A protein surface that mixes charged and greasy side chains poses an awkward chemical problem. Charges that give up their water need new polar partners, while the hydrocarbon between them needs a close-fitting cover. The site studied here, on a baseplate protein from Pseudomonadota, was such a surface: a helix bearing arginines, acidic residues, a proline and valines, next to a strand of mixed character.

The target sequence was: MPGMSALPATHHWQPALGRDGVVEDVDDIRQAIAIILRTPQGSDPLRPDFGSRVWLYLDYPIDRARPHVVRETVEAIRRWEPRVTVTRVLVALDEAARLTITAFFKLASGVEVSMEVRPR

The starting design, a minibinder of 91 residues, was: MKKKKKKKKNSKKTEILYSLLQEEADKAFDEFYDKGGPLTPKDKEFYEKLDELHNKFIIAYSKNGDEEALIEAFMELMEILEEMEENRKKQ

Predicted starting complex, target first:
Amino acid sequence: MPGMSALPATHHWQPALGRDGVVEDVDDIRQAIAIILRTPQGSDPLRPDFGSRVWLYLDYPIDRARPHVVRETVEAIRRWEPRVTVTRVLVALDEAARLTITAFFKLASGVEVSMEVRPR
Amino acid sequence: MKKKKKKKKNSKKTEILYSLLQEEADKAFDEFYDKGGPLTPKDKEFYEKLDELHNKFIIAYSKNGDEEALIEAFMELMEILEEMEENRKKQ
Repeated sequence: MPGMSALPATHHWQPALGRDGVVEDVDDIRQAIAIILRTPQGSDPLRPDFGSRVWLYLDYPIDRARPHVVRETVEAIRRWEPRVTVTRVLVALDEAARLTITAFFKLASGVEVSMEVRPR
Repeated sequence: MKKKKKKKKNSKKTEILYSLLQEEADKAFDEFYDKGGPLTPKDKEFYEKLDELHNKFIIAYSKNGDEEALIEAFMELMEILEEMEENRKKQ
């Protein structure tokens, strides 16, 4: 069993009733998308195509980066996370001037969810 | 539990059209920053039109490759590019 470094020791959770597969899929999907967007394409020698090219634009001014980050985010998710359909991507700076991607996507069930990723 | 299949694959024409749209849009966006100096109010107006169109065709592509929406986006992009060239000639 891998270490549970990301989970607080004081919290317990269980699958939601009536949508067990969807609840587990959502947690797995969010983790997969975060990994996709934070992994520079070509950085994994075992999977040279895996990841995204978002990293190419992180040092650009936000208005120059935004269209490229949107494109690269949608394309990477479409390629590597086929369980979802992206419906919207927002790119902005947070208060610390860190680029933040907010991805909205629809599950096969029709449920729409979102997440934030800071690629760096 | 049945294995989930992702949505239908886009046609080859849709992929080519999307690639062309992205290539032209990327060039148009880069021209704003390659020209040097501050962007004029008119440049900002063109940037906003491009940004809106870019989001529209990316979403249309991700939703089963809506070919008709992509064709419409291509025509709209060409109109924007023509307007940008006309504005540049007047300056």

All structures and outcomes described here were computed from models of the interface, and none was measured.

The binder met the site with two helices. From the first, its Asp26 formed a salt bridge with the target's Arg71, its Phe29 rested on Pro67, and its Tyr33 lay against Asp63 and Arg64. From the second, its His54 also touched the target's Pro67, while its Ile58 and Ile59 reached toward Val74 and Thr87. Every mutation was made in the binder, and each candidate was compared with the working design, meaning the best found so far.

The first candidate changed lysine 4 to asparagine and aspartate 30 to glutamate, and it was a better predicted binder. Position 4, in the opening loop, had no lasting contact with the target in either form. In the first helix, Asp30 had only grazed the target's Arg64 and His68, whereas Glu30 made a salt bridge to the arginine and a hydrogen bond to the histidine. The longer acid plausibly reached these partners more easily in this setting, though the mutations were not tested separately. Both entered the working design.

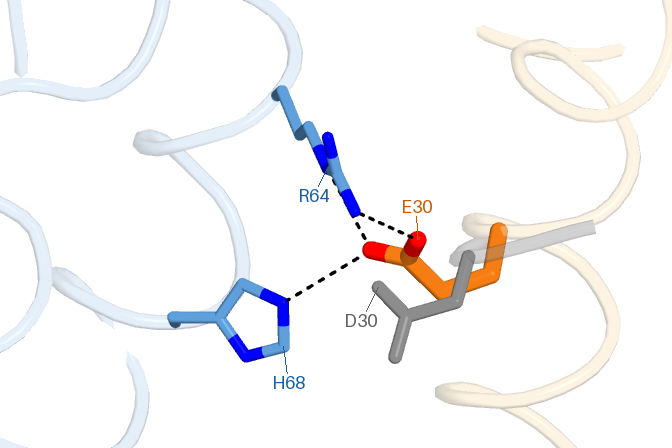
Aspartate 30 to glutamate near the target's Arg64 and His68, with the old side chain in gray, the new one in orange and target residues in blue. In every panel, a dashed line is a polar contact in that particular model; a bond that most other predictions lack is treated as absent in the text.

Lysine 5 to tryptophan was then paired with glutamate 30 to aspartate, and computed binding went down. Lys5 had made no regular contact, and Trp5 merely brushed the target's Pro82. Asp30 kept the salt bridge to the target's Arg64 but gave up the hydrogen bond to His68, and the binder's Tyr47 lost its hydrogen bond to the target's Arg66. Those losses may have mattered, but the tryptophan could also have contributed. Neither mutation was kept.

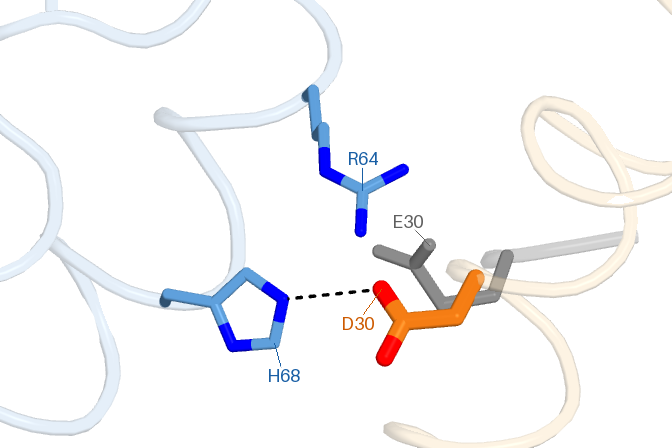
Glutamate 30 to aspartate, with the target's Arg64 and His68.

With histidine 54 to tyrosine, predicted affinity fell sharply. His54, in the second helix, had rested on the ring of the target's Pro67. Aromatic rings often suit proline, yet this candidate could not be placed reliably on the target, so there were no new contacts to explain the result. The working design retained histidine.

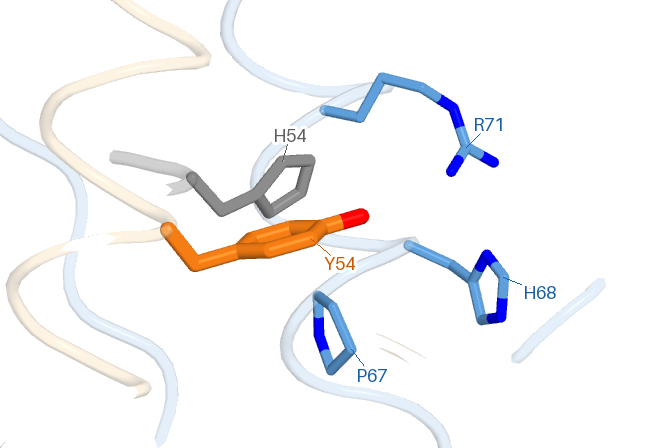
Histidine 54 to tyrosine, with the target's Pro67, His68 and Arg71.

A candidate combining serine 62 to lysine with lysine 63 to leucine was expected to be a much weaker binder. At the end of the second helix, Ser62 had lightly touched the target's Val74, Arg78 and Val86, and Lys63 had skimmed its Thr85. No dependable complex emerged for the mutant. A long, positive side chain near the target's Arg78 might have brought crowding or repulsion, but its effect could not be separated from that of the leucine. Both were discarded.

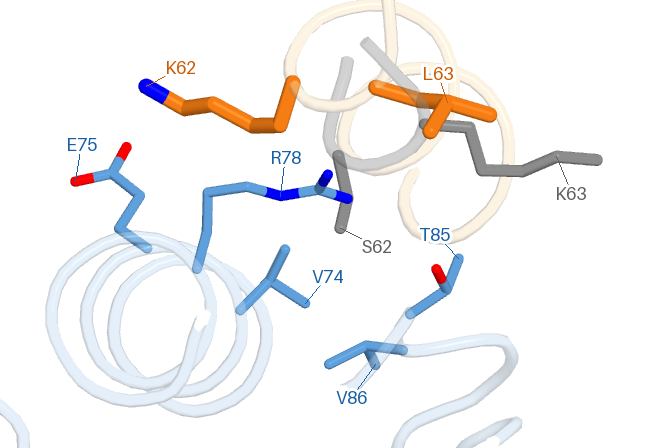
Serine 62 to lysine and lysine 63 to leucine, with the target's Val74, Glu75, Arg78, Thr85 and Val86.

Computed binding dropped steeply when tyrosine 33 to glutamate was combined with histidine 54 to glycine. Tyr33 had lain along the target's Arg64 and hydrogen bonded to its backbone, while His54 had covered Pro67. The mutant's position on the target was uncertain. Removing a ring from each helix probably cost contact surface, and glycine also tends to destabilize helices. The working design stayed as it was.

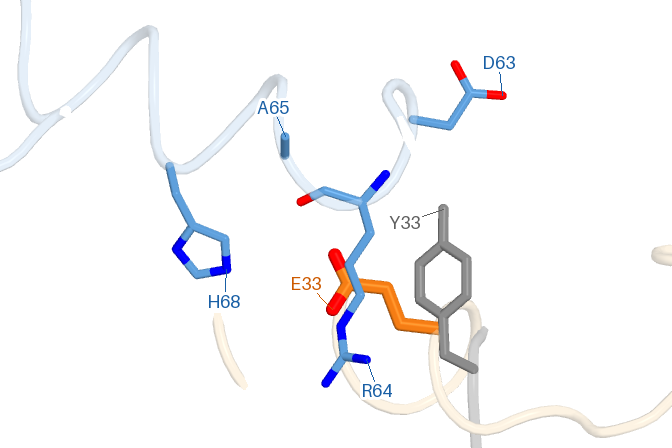
Tyrosine 33 to glutamate, laid onto the earlier design's pose, with the target's Asp63, Arg64, Ala65 and His68.

Alanine 28 to lysine, in the first helix, raised the predicted affinity. Neither side chain kept up any contact with the target, but other interactions appeared. The binder's Phe29 now lay against the target's Arg64, its Asp34 formed a salt bridge with that arginine, and its Leu39 settled against the target's Asp63. The effect was apparently indirect, perhaps a small adjustment of the helix. Lys28 was carried forward.

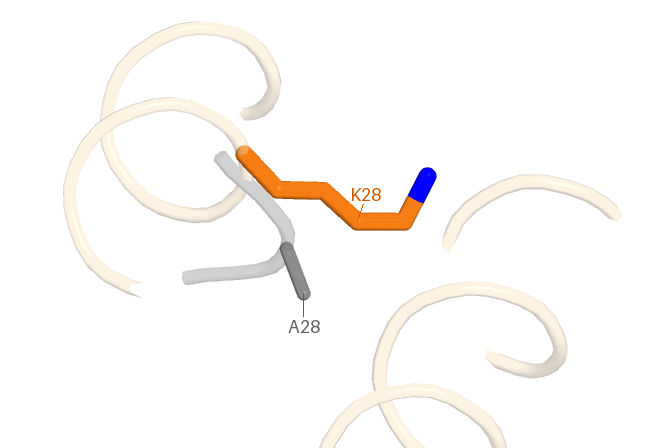
Alanine 28 to lysine, with no target residue close enough to be drawn.

The candidate with aspartate 26 to serine was a far poorer predicted binder. Asp26 had fitted against the target's His68 and Arg71 and paired with the arginine's charge. Ser26 offered only a hydrogen bond to Arg71. Farther away, the binder's Tyr18 lost its hydrogen bond to the target's Glu75, and the binder's Ser62 and Asn64 lost theirs to the target's Arg78. Such distant losses suggested that the salt bridge helped hold the whole binder in register. The aspartate remained.

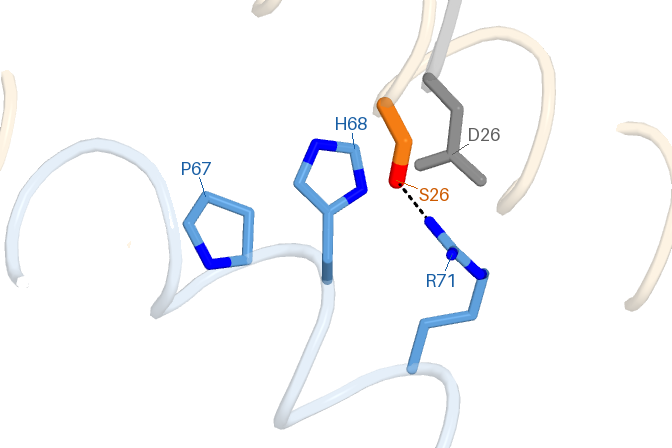
Aspartate 26 to serine, with the target's Pro67, His68 and Arg71.

Leucine 39 to glutamine gave a candidate predicted to bind much more weakly. From the loop between the helices, Leu39 had leaned on the target's Asp63, and the mutant had no trustworthy bound arrangement. Although a polar amide might seem a natural neighbor for aspartate, the leucine may have supplied nonpolar contact or steadied the loop. It was left in place.

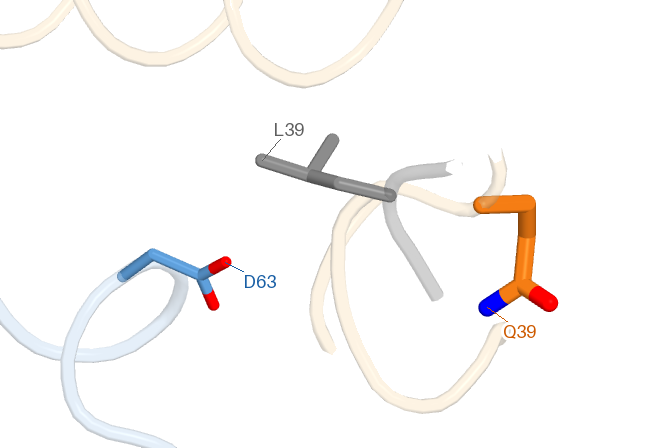
Leucine 39 to glutamine, laid onto the earlier design's pose, with the target's Asp63.

After lysine 44 to arginine, computed binding went up. Lys44, in the second helix, had scarcely reached the target's Asp63, but Arg44 formed a salt bridge with it. Both side chains were positive, so the gain probably came from geometry: arginine extends slightly farther, and its flat guanidinium group pairs well with a carboxylate. Arg44 joined the working design.

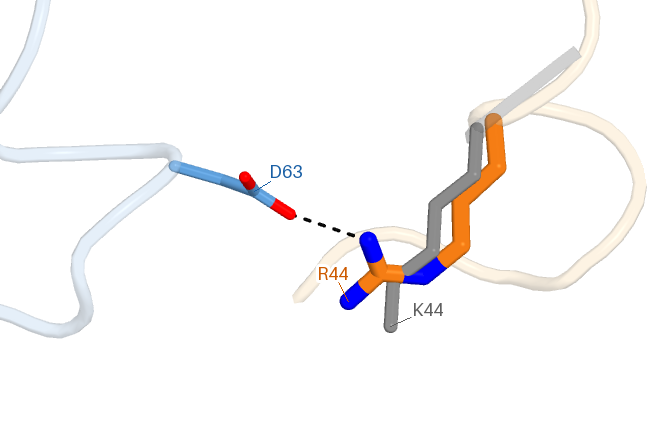
Lysine 44 to arginine, with the target's Asp63.

Predicted affinity fell with lysine 63 to phenylalanine. The binder's Lys63 had been lying against Thr87 on the target's strand, and the new ring sat on Thr85 and Val86 instead. The binder's Tyr47 also gained contact with the target's Arg66, and its Asn55 gained a hydrogen bond to the backbone of the target's Val89. These contacts did not explain the decline. Lysine was retained.

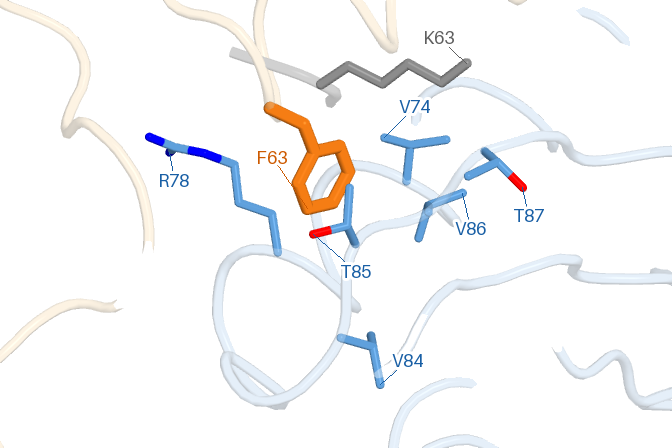
Lysine 63 to phenylalanine, with the target's Val74, Arg78, Val84, Thr85, Val86 and Thr87.

Together, phenylalanine 29 to tryptophan and arginine 44 to methionine made a poorer predicted binder. Trp29 preserved the phenylalanine's contacts with the target's Arg64, Pro67 and His68 and added a hydrogen bond to the Arg64 backbone. The binder's Tyr47 and Asn55 made the same gains as in the previous candidate. Uncharged Met44, however, hardly met the target's Asp63. The missing salt bridge was the likelier cause, although a cost from tryptophan could not be excluded. Neither mutation was adopted.

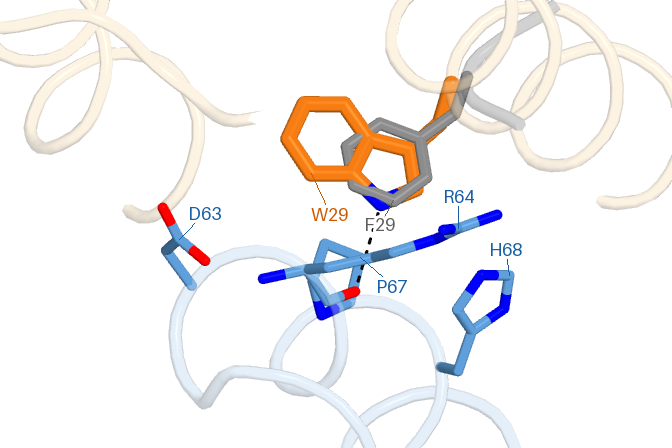
Phenylalanine 29 to tryptophan, with the target's Asp63, Arg64, Pro67 and His68.

Tyrosine 33 to lysine was expected to weaken binding greatly. The tyrosine ring had rested against the target's Arg64, and with lysine the modelling settled on no convincing complex. Repulsion from the arginine was possible, but the earlier candidate containing Glu33 had also fared badly, albeit with another mutation. Loss of the ring was an explanation that fitted both. Tyr33 stayed.

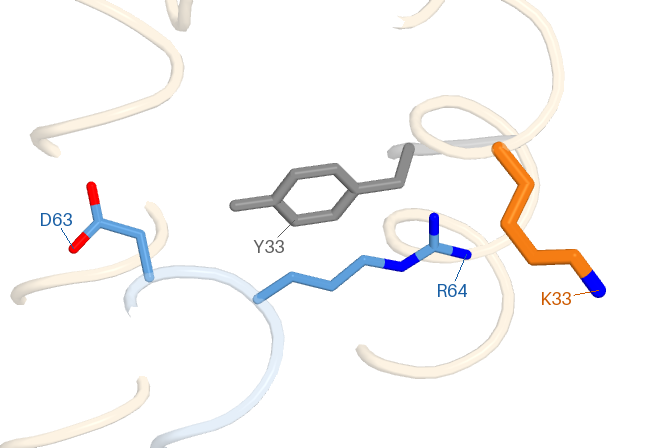
Tyrosine 33 to lysine, laid onto the earlier design's pose, with the target's Asp63 and Arg64.

The next candidate joined glutamate 30 to aspartate with histidine 54 to tyrosine, and it was predicted to bind more tightly. Asp30 now maintained both the salt bridge to the target's Arg64 and the hydrogen bond to His68, lying against the arginine where Glu30 had lain against the histidine. Tyr54 extended the old contact with the target's Pro67 to Val70 and Arg71. Elsewhere, the binder's Tyr33 reached the target's Asp63 and its Asn55 bonded to the Val89 backbone. These gains apparently outweighed some lost contacts around the target's Val70, Arg71 and Arg78, as well as the approach of the binder's Arg44 to the like-charged Arg66.

Both mutations were carried forward, although each had appeared in an earlier candidate with poorer computed binding. The working design had since acquired Lys28 and Arg44, so either that background or the pairing itself may have made the difference.

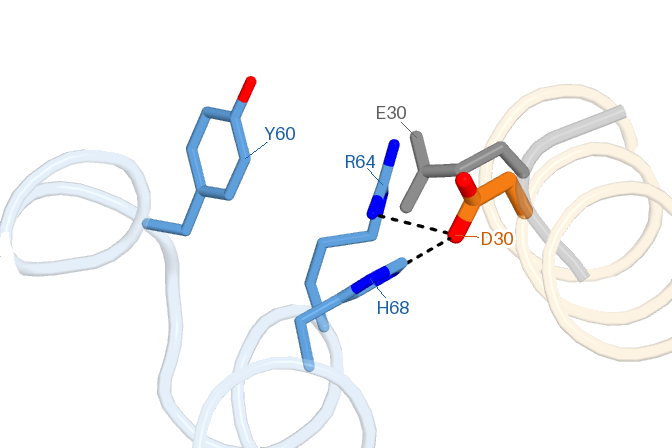
Glutamate 30 to aspartate, with the target's Tyr60, Arg64 and His68.

Asparagine 10 to isoleucine, together with asparagine 55 to glutamine, brought a large fall in predicted affinity. In the opening loop, Ile10 pressed against the target's Arg78, which Asn10 had only brushed. Gln55 kept the hydrogen bond to the target's Val89 backbone and added contact with Val70 and Val89. However, the binder's Glu15 lost its salt bridge to Arg78, its Tyr61 lost a hydrogen bond to the same arginine, and its Tyr54 left the target's Val70. The new side chains may have displaced more valuable partners, with each mutation's share unknown. Both asparagines were kept.

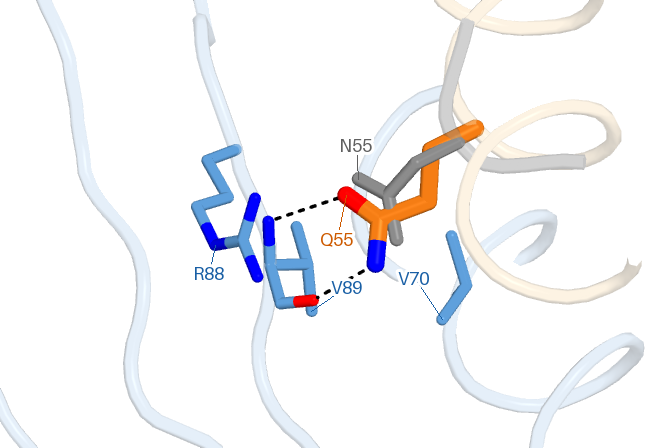
Asparagine 55 to glutamine, with the target's Val70, Arg88 and Val89.

With phenylalanine 29 to arginine, the design was a much poorer predicted binder. Phe29 had bridged the target's Arg64 and Pro67, and the mutant yielded no credible placement. Tryptophan had preserved those contacts earlier, suggesting that this spot suited an aromatic face more than a flexible positive group beside another arginine. The mutation was rejected.

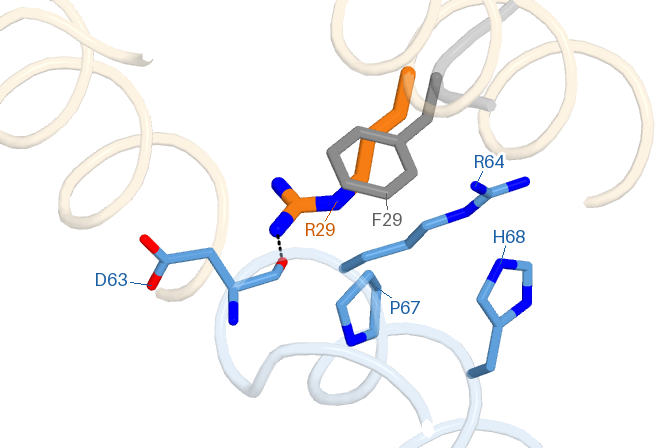
Phenylalanine 29 to arginine, with the target's Asp63, Arg64, Pro67 and His68.

Tyrosine 33 to threonine and tyrosine 54 to arginine together sent computed binding far down. Tyr33 had covered the target's Asp63 and Arg64, and Tyr54 had spanned its Pro67, Val70 and Arg71. How the mutant would sit could not be determined. Threonine probably offered too little surface, and Arg54 may have repelled the target's Arg71, but neither effect was isolated. Both tyrosines remained.

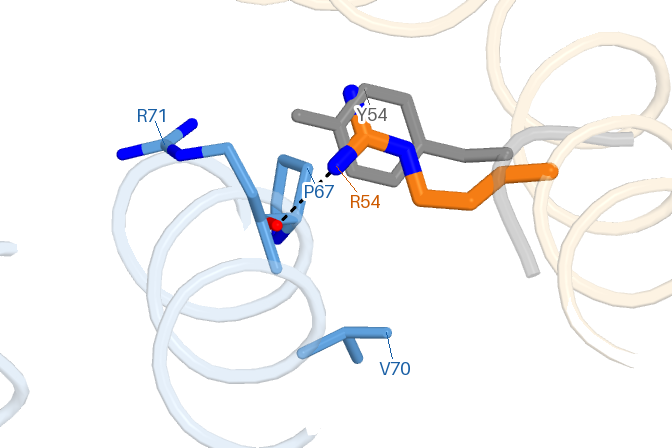
Tyrosine 54 to arginine, with the target's Pro67, Val70 and Arg71.

The best design overall was therefore the candidate that paired Asp30 with Tyr54. It had a confidently modelled interface and was a far better predicted binder than the start. It differed by lysine 4 to asparagine, alanine 28 to lysine, lysine 44 to arginine and histidine 54 to tyrosine, with position 30 back at its original aspartate.

Its sequence was: MKKNKKKKKNSKKTEILYSLLQEEADKKFDEFYDKGGPLTPKDREFYEKLDELYNKFIIAYSKNGDEEALIEAFMELMEILEEMEENRKKQ

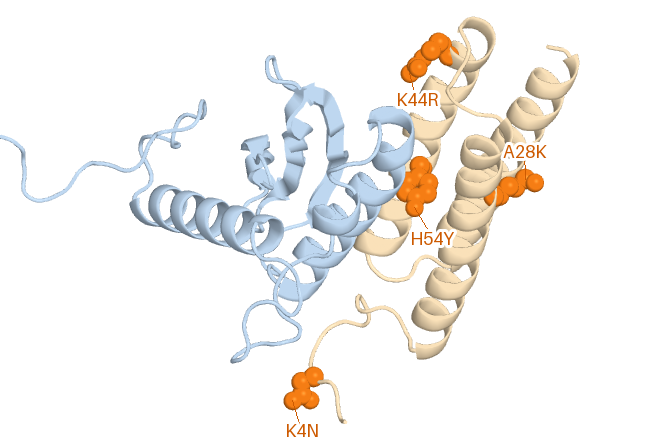
The whole final complex, with the target in pale blue, the binder in pale orange and side chains that differ from the start as orange spheres.

Overall, the predictions favored complementary charges set around aromatic contacts. On the binder, that meant aspartate at 26 for the target's Arg71, acids at 30 and 34 for its Arg64, and arginine at 44 for its Asp63. They favored phenylalanine at 29 and tyrosine at 33 over the target's Asp63 to Pro67 stretch, with leucine at 39 alongside and lysine at 28 acting indirectly. Tyrosine at 54 and the choice of acid at 30 depended on the surrounding sequence. The best model also used the binder's Tyr47 against the target's Asp63 and Arg66, its Ile58 and Ile59 against Val74, and its Glu15, Tyr61 and Asn64 as polar partners for Arg78, though none of these was itself mutated.

The predictions argued against exchanging the interface rings for small or charged side chains, removing the salt bridges from binder positions 26 and 44, making position 39 polar, or putting a hydrophobic residue at binder position 63. They also disfavored added contact that came at the expense of the polar partners around the target's arginines.